# Fitting a helical minibinder to GlcG

This site on the GlcG protein posed a mixed chemical problem. Exposed hydrophobic side chains lay beside charged residues and glycine-containing loops with accessible backbone groups. A binder covering such a surface displaces water from all of them, which generally pays off over nonpolar atoms but costs energy wherever a polar group is left without a partner.

Target sequence: MTVLTLAKAIEIIGAAFAKGAELELKPLGVSVLDAGAHLVAFQRQDGASFLRPQMSAGKAYGALAIGMGSRRVEAFAKERPHLVAGISDVSGGRVLPVVGGVLIRDTSGTVIGAVGISGDTSDNDEAAAIAGIEAAGFTADPG

Starting 80-residue minibinder: SKYSLDTEEGRKLFVKMALELASEEIIEELLDFFYDVNPDVTKEDMVEYLAENPATFIHFVAMVKEVLPSLYEKTVKALN

Backbone model:
Amino acid sequence: MTVLTLAKAIEIIGAAFAKGAELELKPLGVSVLDAGAHLVAFQRQDGASFLRPQMSAGKAYGALAIGMGSRRVEAFAKERPHLVAGISDVSGGRVLPVVGGVLIRDTSGTVIGAVGISGDTSDNDEAAAIAGIEAAGFTADPG
Amino acid sequence: SKYSLDTEEGRKLFVKMALELASEEIIEELLDFFYDVNPDVTKEDMVEYLAENPATFIHFVAMVKEVLPSLYEKTVKALN
């Protein structure tokens, strides 16, 4: 059973920042949650909004709570808005059903955590998250 | 106490009031929150989106309550 370590979370964040620099993105905030949805690490680039911790964590939390990458969570929230609102309400408002939350899967396909990124467009946030996860040797599941 | 956040109308009222009571600097931060969702946003776009997307609205309220508690309390008071 693979456990998401702090060392791997930091590696993910660094690679996500590198991808953001390659794509010339606005300053990012990156949260890495473990399989229990506990925060392992968060880092925010200089100049990023003070809201990035809540947004990035909310995208990752939503993916873990619903069990699918945030692209599918966002589509699900549009198709079944009252159901997803109910899930968000039960969590205390911790679900942000917006693209940019990506499940981290080990080589066996087991979800070991999630990455959430906020700072640029949702598609670009997702791209940075995928790059970070893959650089750390895991499989990214954006939904 | 005559409004309900379970309705689109009630969510519109909450968001409009929060934006009315927020300082200009806070409004800019709240619109930047929305950039992730829609990069071509105005205040009016934000109001409509949050009214129409209750799960995102619930996260928004929880975030405002946590990070901007003075704004949250003023908004709730103004709507009662």
């Amino acid at each position: 059973m693979t456990v998401l370590t702090l060392a791997k979370a930091i590696e993910i964040i660094g690679a996500a920042f590198a991808k953001g620099a390659e794509l010339e993105l606005k300053p990012l905030g990156v949260s890495v949650l473990d399989a229990g949805a506990h925060l392992v690490a968060f880092q925010r680039q200089d100049g990023a909004s003070f809201l990035r911790p809540q947004m990035s964590a909310g995208k990752a939390y939503g993916a873990l709570a619903i069990g699918m990458g945030s692209r599918r969570v966002e589509a699900f929230a549009k198709e079944r808005p009252h159901l997803v609102a109910g899930i968000s309400d039960v969590s205390g408002g911790r679900v942000l059903p917006v693209v940019g939350g990506v499940l981290i899967r080990d080589t066996s396909g087991t979800v070991i955590g999630a990455v959430g990124i906020s700072g640029d467009t949702s598609d670009n946030d997702e791209a940075a998250a995928i790059a970070g996860i893959e650089a750390a040797g895991f499989t990214a599941d954006p939904g | 106490s005559k409004y309900s956040l379970d309705t689109e109308e009630g969510r519109k009222l909450f968001v409009k009031m929060a934006l009315e009571l927020a300082s200009e600097e806070i409004i800019e931060e709240l619109l930047d929150f929305f950039y992730d969702v829609n990069p071509d946003v105005t205040k009016e776009d934000m109001v409509e989106y949050l009214a129409e997307n209750p799960a995102t609205f619930i996260h928004f309220v929880a975030m405002v309550k946590e990070v901007l508690p003075s704004l949250y309390e003023k908004t709730v008071k103004a709507l009662n």

All structures and binding effects here were computed, so experiments might tell a different story. In each round, a script made one or more replacements in the current lead, the best design up to that point.

## The contact faces of helices 2 and 4

Round 1 tried D36T in helix 2. The binder's Asp36 had formed a salt bridge with target Lys59, hydrogen-bonded to Ser118, Ser122 and the Gly119 backbone, and rested against Met55, with the target's like-charged Asp125 nearby. Per the model, binding moved neither up nor down, and the starting design stayed. Thr36 hydrogen-bonded to target Lys59 and Asp125 and kept a backbone link to Ser122. Relief from charge repulsion may have offset the lost salt bridge.

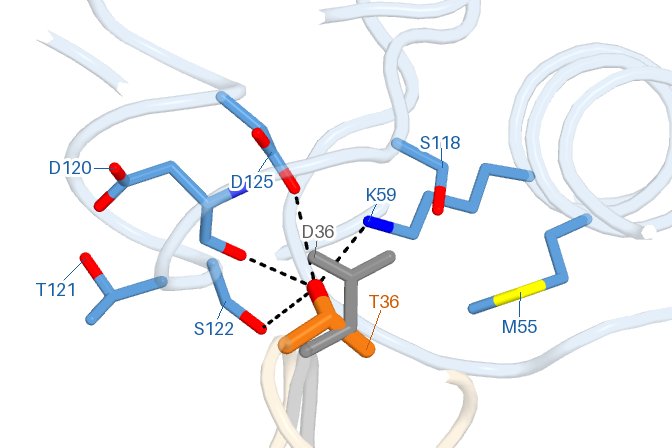
D36T is shown with the old side chain in gray, the new one in orange, and target residues including Lys59, Ser122 and Asp125 in blue. These views use one predicted model apiece and draw its polar contacts as dashes; the discussion ignores those that don't recur across predictions.

Round 2 made A55Y in helix 4, where the binder's alanine had nestled against target Val84, Ala85 and Pro97. This version was predicted to bind far more loosely and was dropped. The tyrosine kept those neighbors and reached target Ala77, but binder Pro54 lost contact with target Pro81. The ring was probably too bulky to let the start of the helix seat as before.

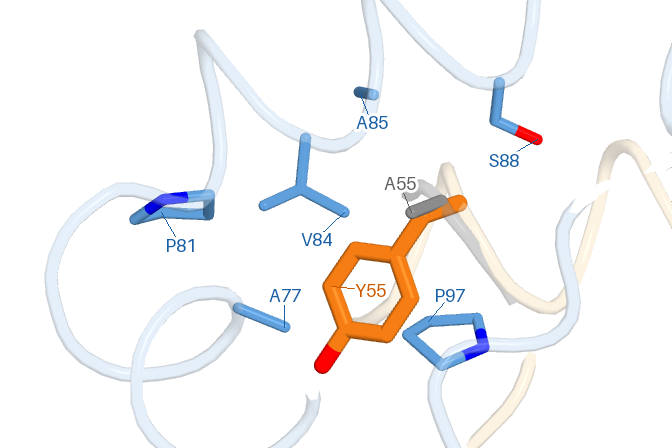
A55Y is shown with target Ala77, Pro81, Val84, Ala85 and Pro97.

Round 3 combined T56M+E66H+V67Q in helix 4. Binder Thr56 had grazed target Leu96, Pro97 and Val98, Glu66 had brushed target Gln54, and Val67 had leaned on target Phe50 and Gln54. As modeled, the combination appeared to impair binding severely, and it was discarded. No reliable bound arrangement emerged. Putting a polar amide against Phe50 was a plausible cost, but the three effects could not be separated.

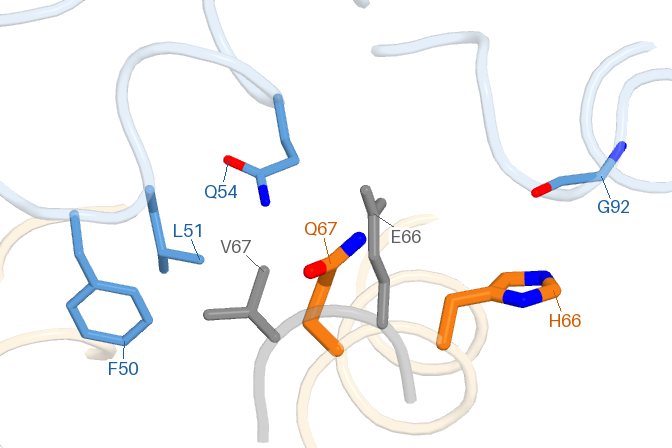
E66H+V67Q is shown beside target Phe50, Leu51, Gln54 and Gly92.

Round 4 tested H59N in helix 4. The binder's histidine had hydrogen-bonded to the backbone of target Gln54 and lain along Arg94, Val95 and Leu96. Afterward, the binder was expected to bind as before, so the current lead stood. Asn59 hydrogen-bonded to the backbone of target Gly93 and still touched Val95 and Leu96, while binder Ile26 gained contact with target Phe50. A smaller polar side chain apparently could do much the same job.

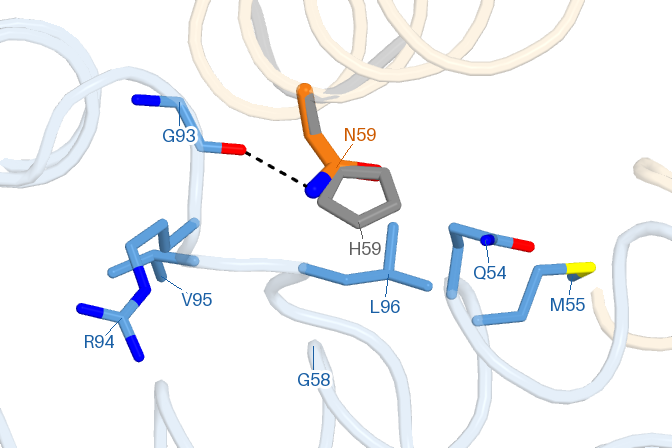
H59N is shown among target Gln54, Gly93, Arg94, Val95 and Leu96.

Round 5 applied H59L to the same histidine, with its bond to the target's Gln54 backbone. Predicted binding moved sharply downward, and His59 stayed. The model could not place this binder with confidence. Since histidine and asparagine both hydrogen-bonded to target backbone and a leucine side chain cannot, the position seemed to need a polar group, although shape may also have mattered.

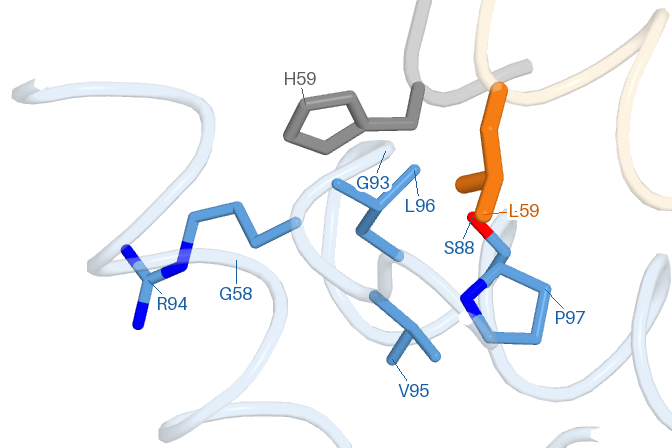
H59L is shown with target Gly58, Ser88 and the loop from Gly93 to Pro97.

## In and around the contact helices

Round 6 introduced F34H in helix 2, where the binder's phenylalanine had no lasting contact with the target. This variant was predicted to bind more tightly and became the current lead. His34 made no lasting contact either, but binder Ile26 now met target Phe50, and binder Glu29 settled against target Ser49. The effect was presumably indirect, perhaps a small adjustment in how helix 2 sat.

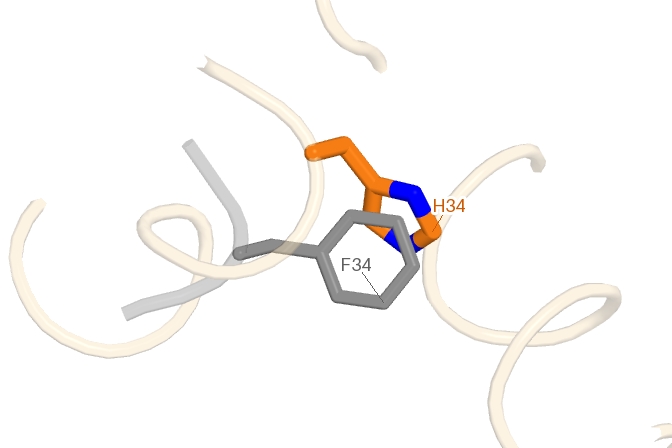
F34H is shown with the old binder laid onto the new pose and no target residue close enough to draw.

Round 7 combined E29D+A55M+A62P. In helix 2, binder Glu29 had hydrogen-bonded to target Ser49 and touched Phe50. In helix 4, Ala55 had faced target Val84, Ala85 and Pro97, and Ala62 had sat on target Gly93. The modeled set appeared to weaken binding greatly and was rejected. It gave no trustworthy pose. A shorter reach at 29, crowding at 55 (as suspected for tyrosine) or a helix-disrupting proline could each have contributed.

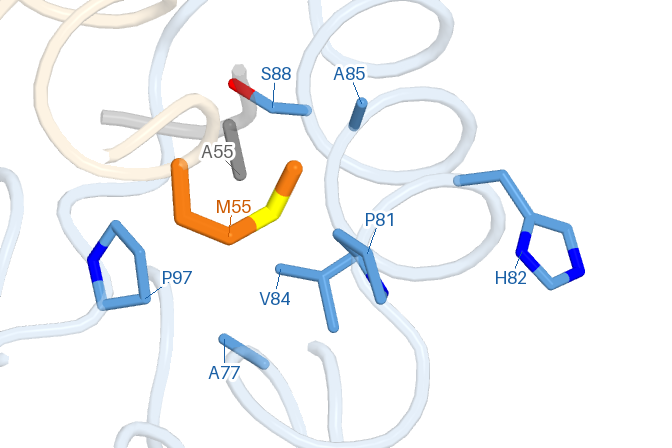
A55M is shown with target residues including Pro81, Val84, Ala85 and Pro97.

Round 8 made N53Q in the loop before helix 4, where the binder's asparagine had only skimmed target Lys78. Binding likely stayed as before, by the prediction, and the replacement was not kept. Glutamine made the same glancing contact, so its extra length seemed to offer nothing.

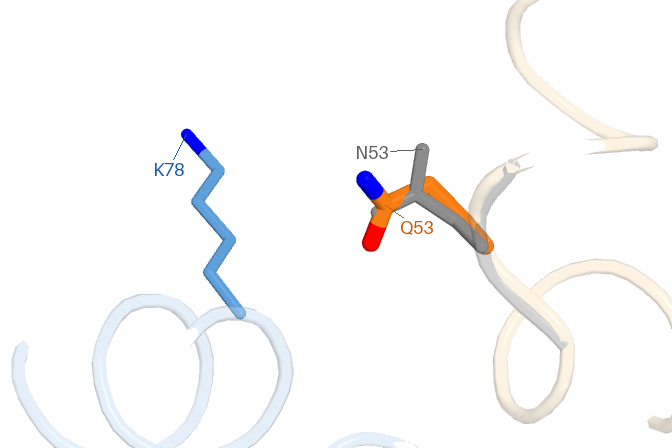
N53Q is shown next to target Lys78.

Round 9 tried D36Q. In the current lead's model, binder Asp36 had shown just a hydrogen bond to target Ser122. Computed binding neither rose nor fell appreciably, and aspartate remained. Gln36 held no steady contact. Together with the threonine result, this suggested that the aspartate's polar contacts gave little net benefit, perhaps because water served those groups about as well.

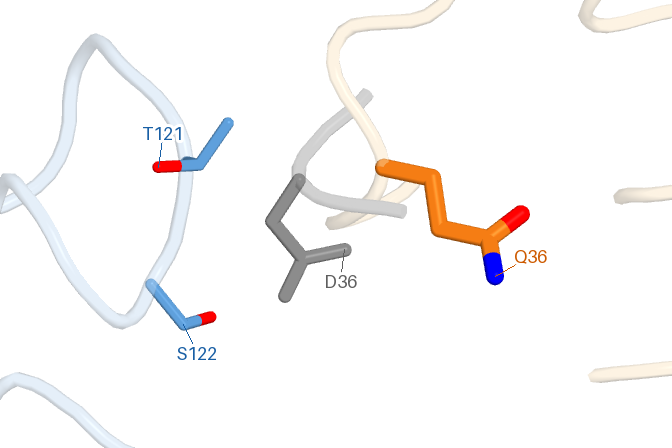
D36Q is shown near target Thr121 and Ser122.

Round 10 reversed a charge in helix 2 with E28K, at a binder glutamate that had not engaged the target. The result was a tighter predicted binder, and the current lead now carried F34H+E28K. Lys28 also stayed clear of the target, and binder Tyr35 lost its contact with target Lys26. The contacts did not explain the gain, though a lysine might have eased repulsion within this acidic helix.

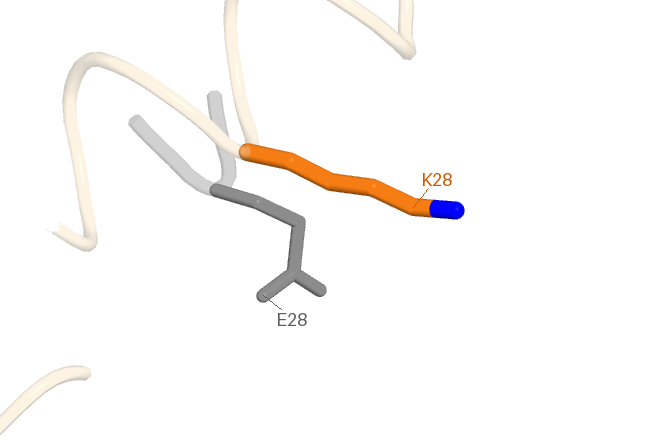
E28K is shown with no target residue near enough to draw.

Round 11 tested M63Q in helix 4, where the binder's methionine had lain against target Leu51 and Gln54. In the model, this appeared to impair binding heavily, so methionine was retained. Gln63 kept target Gln54 but lost Leu51. New contacts from binder Asp32, Phe33 and Tyr35 to target Ser49, Leu51 and Lys26, respectively, did not compensate. Glutamine is close to methionine in length, which pointed to lost hydrophobic character as the likely cause.

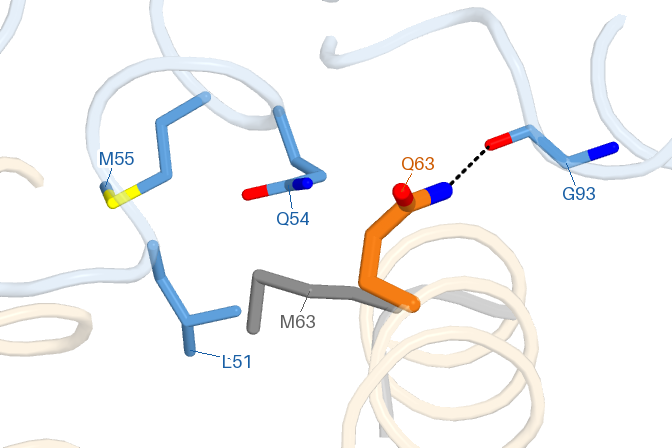
M63Q is shown with target Leu51, Gln54, Met55 and Gly93.

## The interface rim and the scaffold behind it

Round 12 made T75V in helix 5, at a binder threonine with no regular target partner. The binder was expected to hold on as before, and the current lead was unchanged. Valine, similar in size, found no partner either.

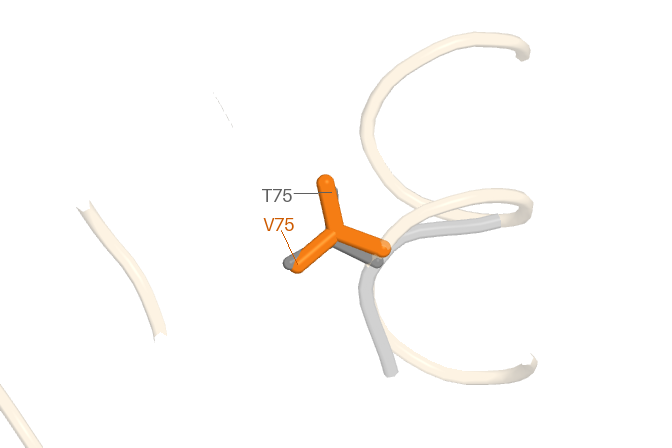
T75V is shown without target residues, none being close enough.

Round 13 tried T42S in the loop after helix 2, another binder position lacking steady target contact. Per the model, binding stayed level, and threonine remained. Serine was equally uninvolved, suggesting that the missing methyl group mattered little.

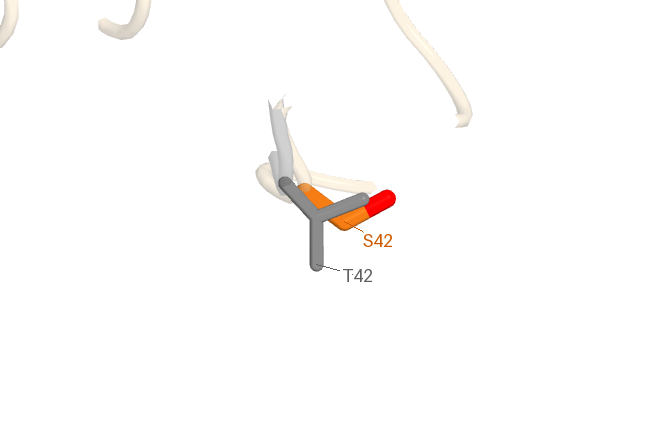
T42S is shown with no target residue within drawing range.

Round 14 introduced Y35H in helix 2, where the binder's tyrosine had covered target Asp120 and Thr121. This version was predicted to bind more loosely and was set aside. His35 hydrogen-bonded to target Lys26 and touched Asp120 but no longer Thr121, and binder Val37 lost target Val98. The new hydrogen bond apparently did not repay the loss of the larger ring's coverage.

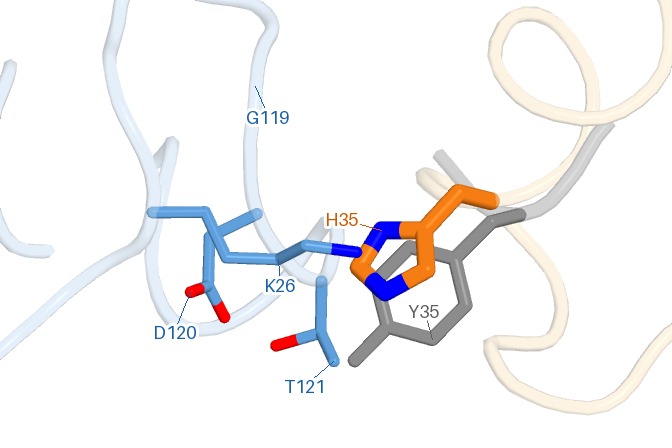
Y35H is shown with target Lys26, Gly119, Asp120 and Thr121.

Round 15 made L68M in the loop after helix 4, where the binder's leucine had rested on target Phe50. The modeled replacement appeared to leave binding unaffected and was not adopted. Methionine met the same ring, so either hydrophobic side chain seemed adequate.

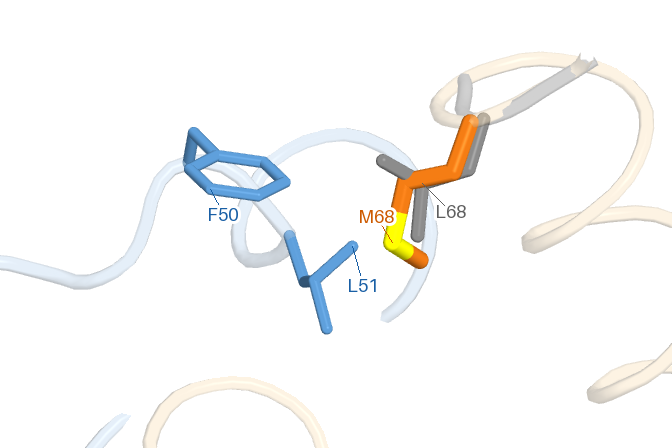
L68M is shown beside target Phe50 and Leu51.

Round 16 combined M17K+P39G+T75V, in helix 1, the loop after helix 2 and helix 5, respectively. None of these binder residues had consistently touched the target. The binder was then expected to bind more tightly, and all three joined the current lead. The new residues also made no steady contact, although binder Tyr35 regained target Lys26. Altered charge or loop flexibility might have helped. T75V alone had been neutral, but no single replacement could be credited.

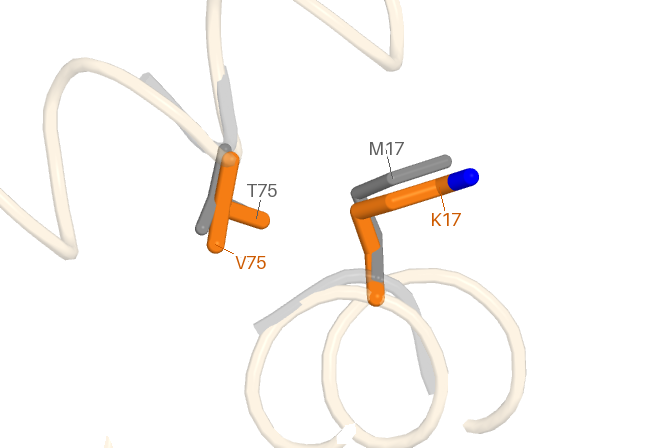
M17K+T75V is shown with no target residue close enough to include.

Round 17 tested Y49F in helix 3, where the binder's tyrosine had just reached target Val98. Predicted binding moved neither way, and tyrosine stayed. Phenylalanine lacked even that faint contact, which had presumably contributed little.

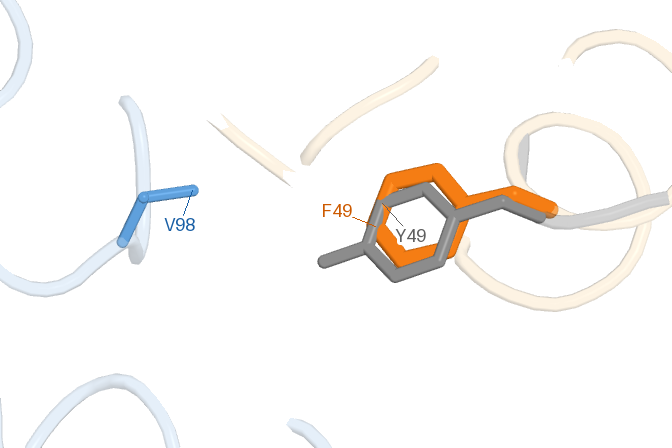
Y49F is shown near target Val98.

Round 18 made D32G in helix 2, where the binder's aspartate had formed a salt bridge with target Lys26. This variant was predicted to bind far more loosely and was not carried forward. Gly32 made no stable contact, the binder shifted on the target, and binder Glu29 lost its packing against target Ser49. Both the missing charge pair and glycine's poor helix propensity could have been responsible.

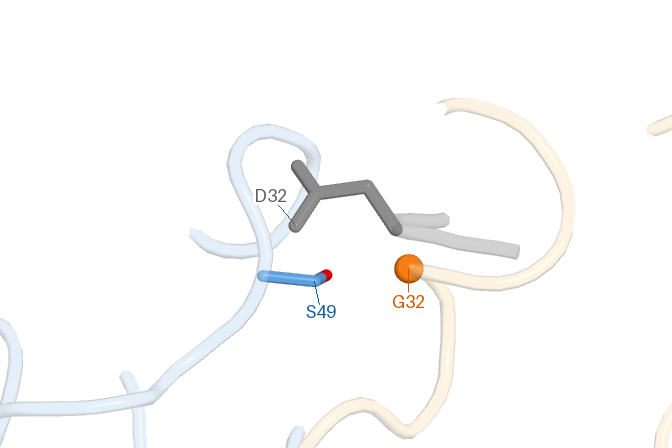
D32G is shown near target Ser49, with the old binder laid onto the new pose.

## The interface as a whole

The best design carried M17K+E28K+F34H+P39G+T75V. It was predicted to bind far better than the starting design, with a confidently modeled interface.

Final sequence: SKYSLDTEEGRKLFVKKALELASEEIIKELLDFHYDVNGDVTKEDMVEYLAENPATFIHFVAMVKEVLPSLYEKVVKALN

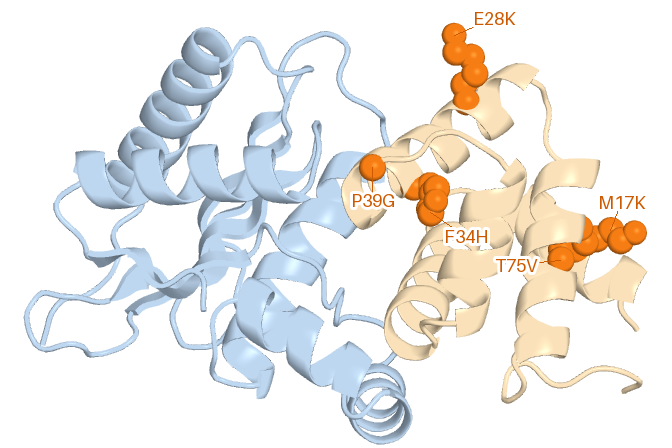
The whole final complex is shown with the target in pale blue, the binder in pale orange, and side chains that differ from the start as orange spheres.

The predictions favored preserving the contact faces of helices 2 and 4 while tuning the residues around them. Every retained replacement lay at a position without steady target contact, so the reasons for the gains remained uncertain.

On the target's Phe50, Leu51 and Met55 patch, the favored design placed hydrophobic side chains: binder Ile26, Phe33, Met63, Val67 and Leu68. The evidence was clearest for Met63, while position 68 accepted methionine too. Along helix 4, binder Pro54, Ala55 and Ile58 covered the area around target Ala85, with a small residue preferred at 55. Position 59 suited a side chain able to hydrogen-bond to target backbone, either histidine or asparagine.

On helix 2, the predictions favored binder Asp32 opposite target Lys26 and the large ring of binder Tyr35 over target Asp120 and Thr121. Binder Glu29 bonded to target Ser49 but was never varied alone, and binder Asp36 was replaceable despite looking well connected. The changes to avoid, by these predictions, were bulk at 55, leucine at 59, a polar amide at 63, a smaller ring at 35 and glycine at 32.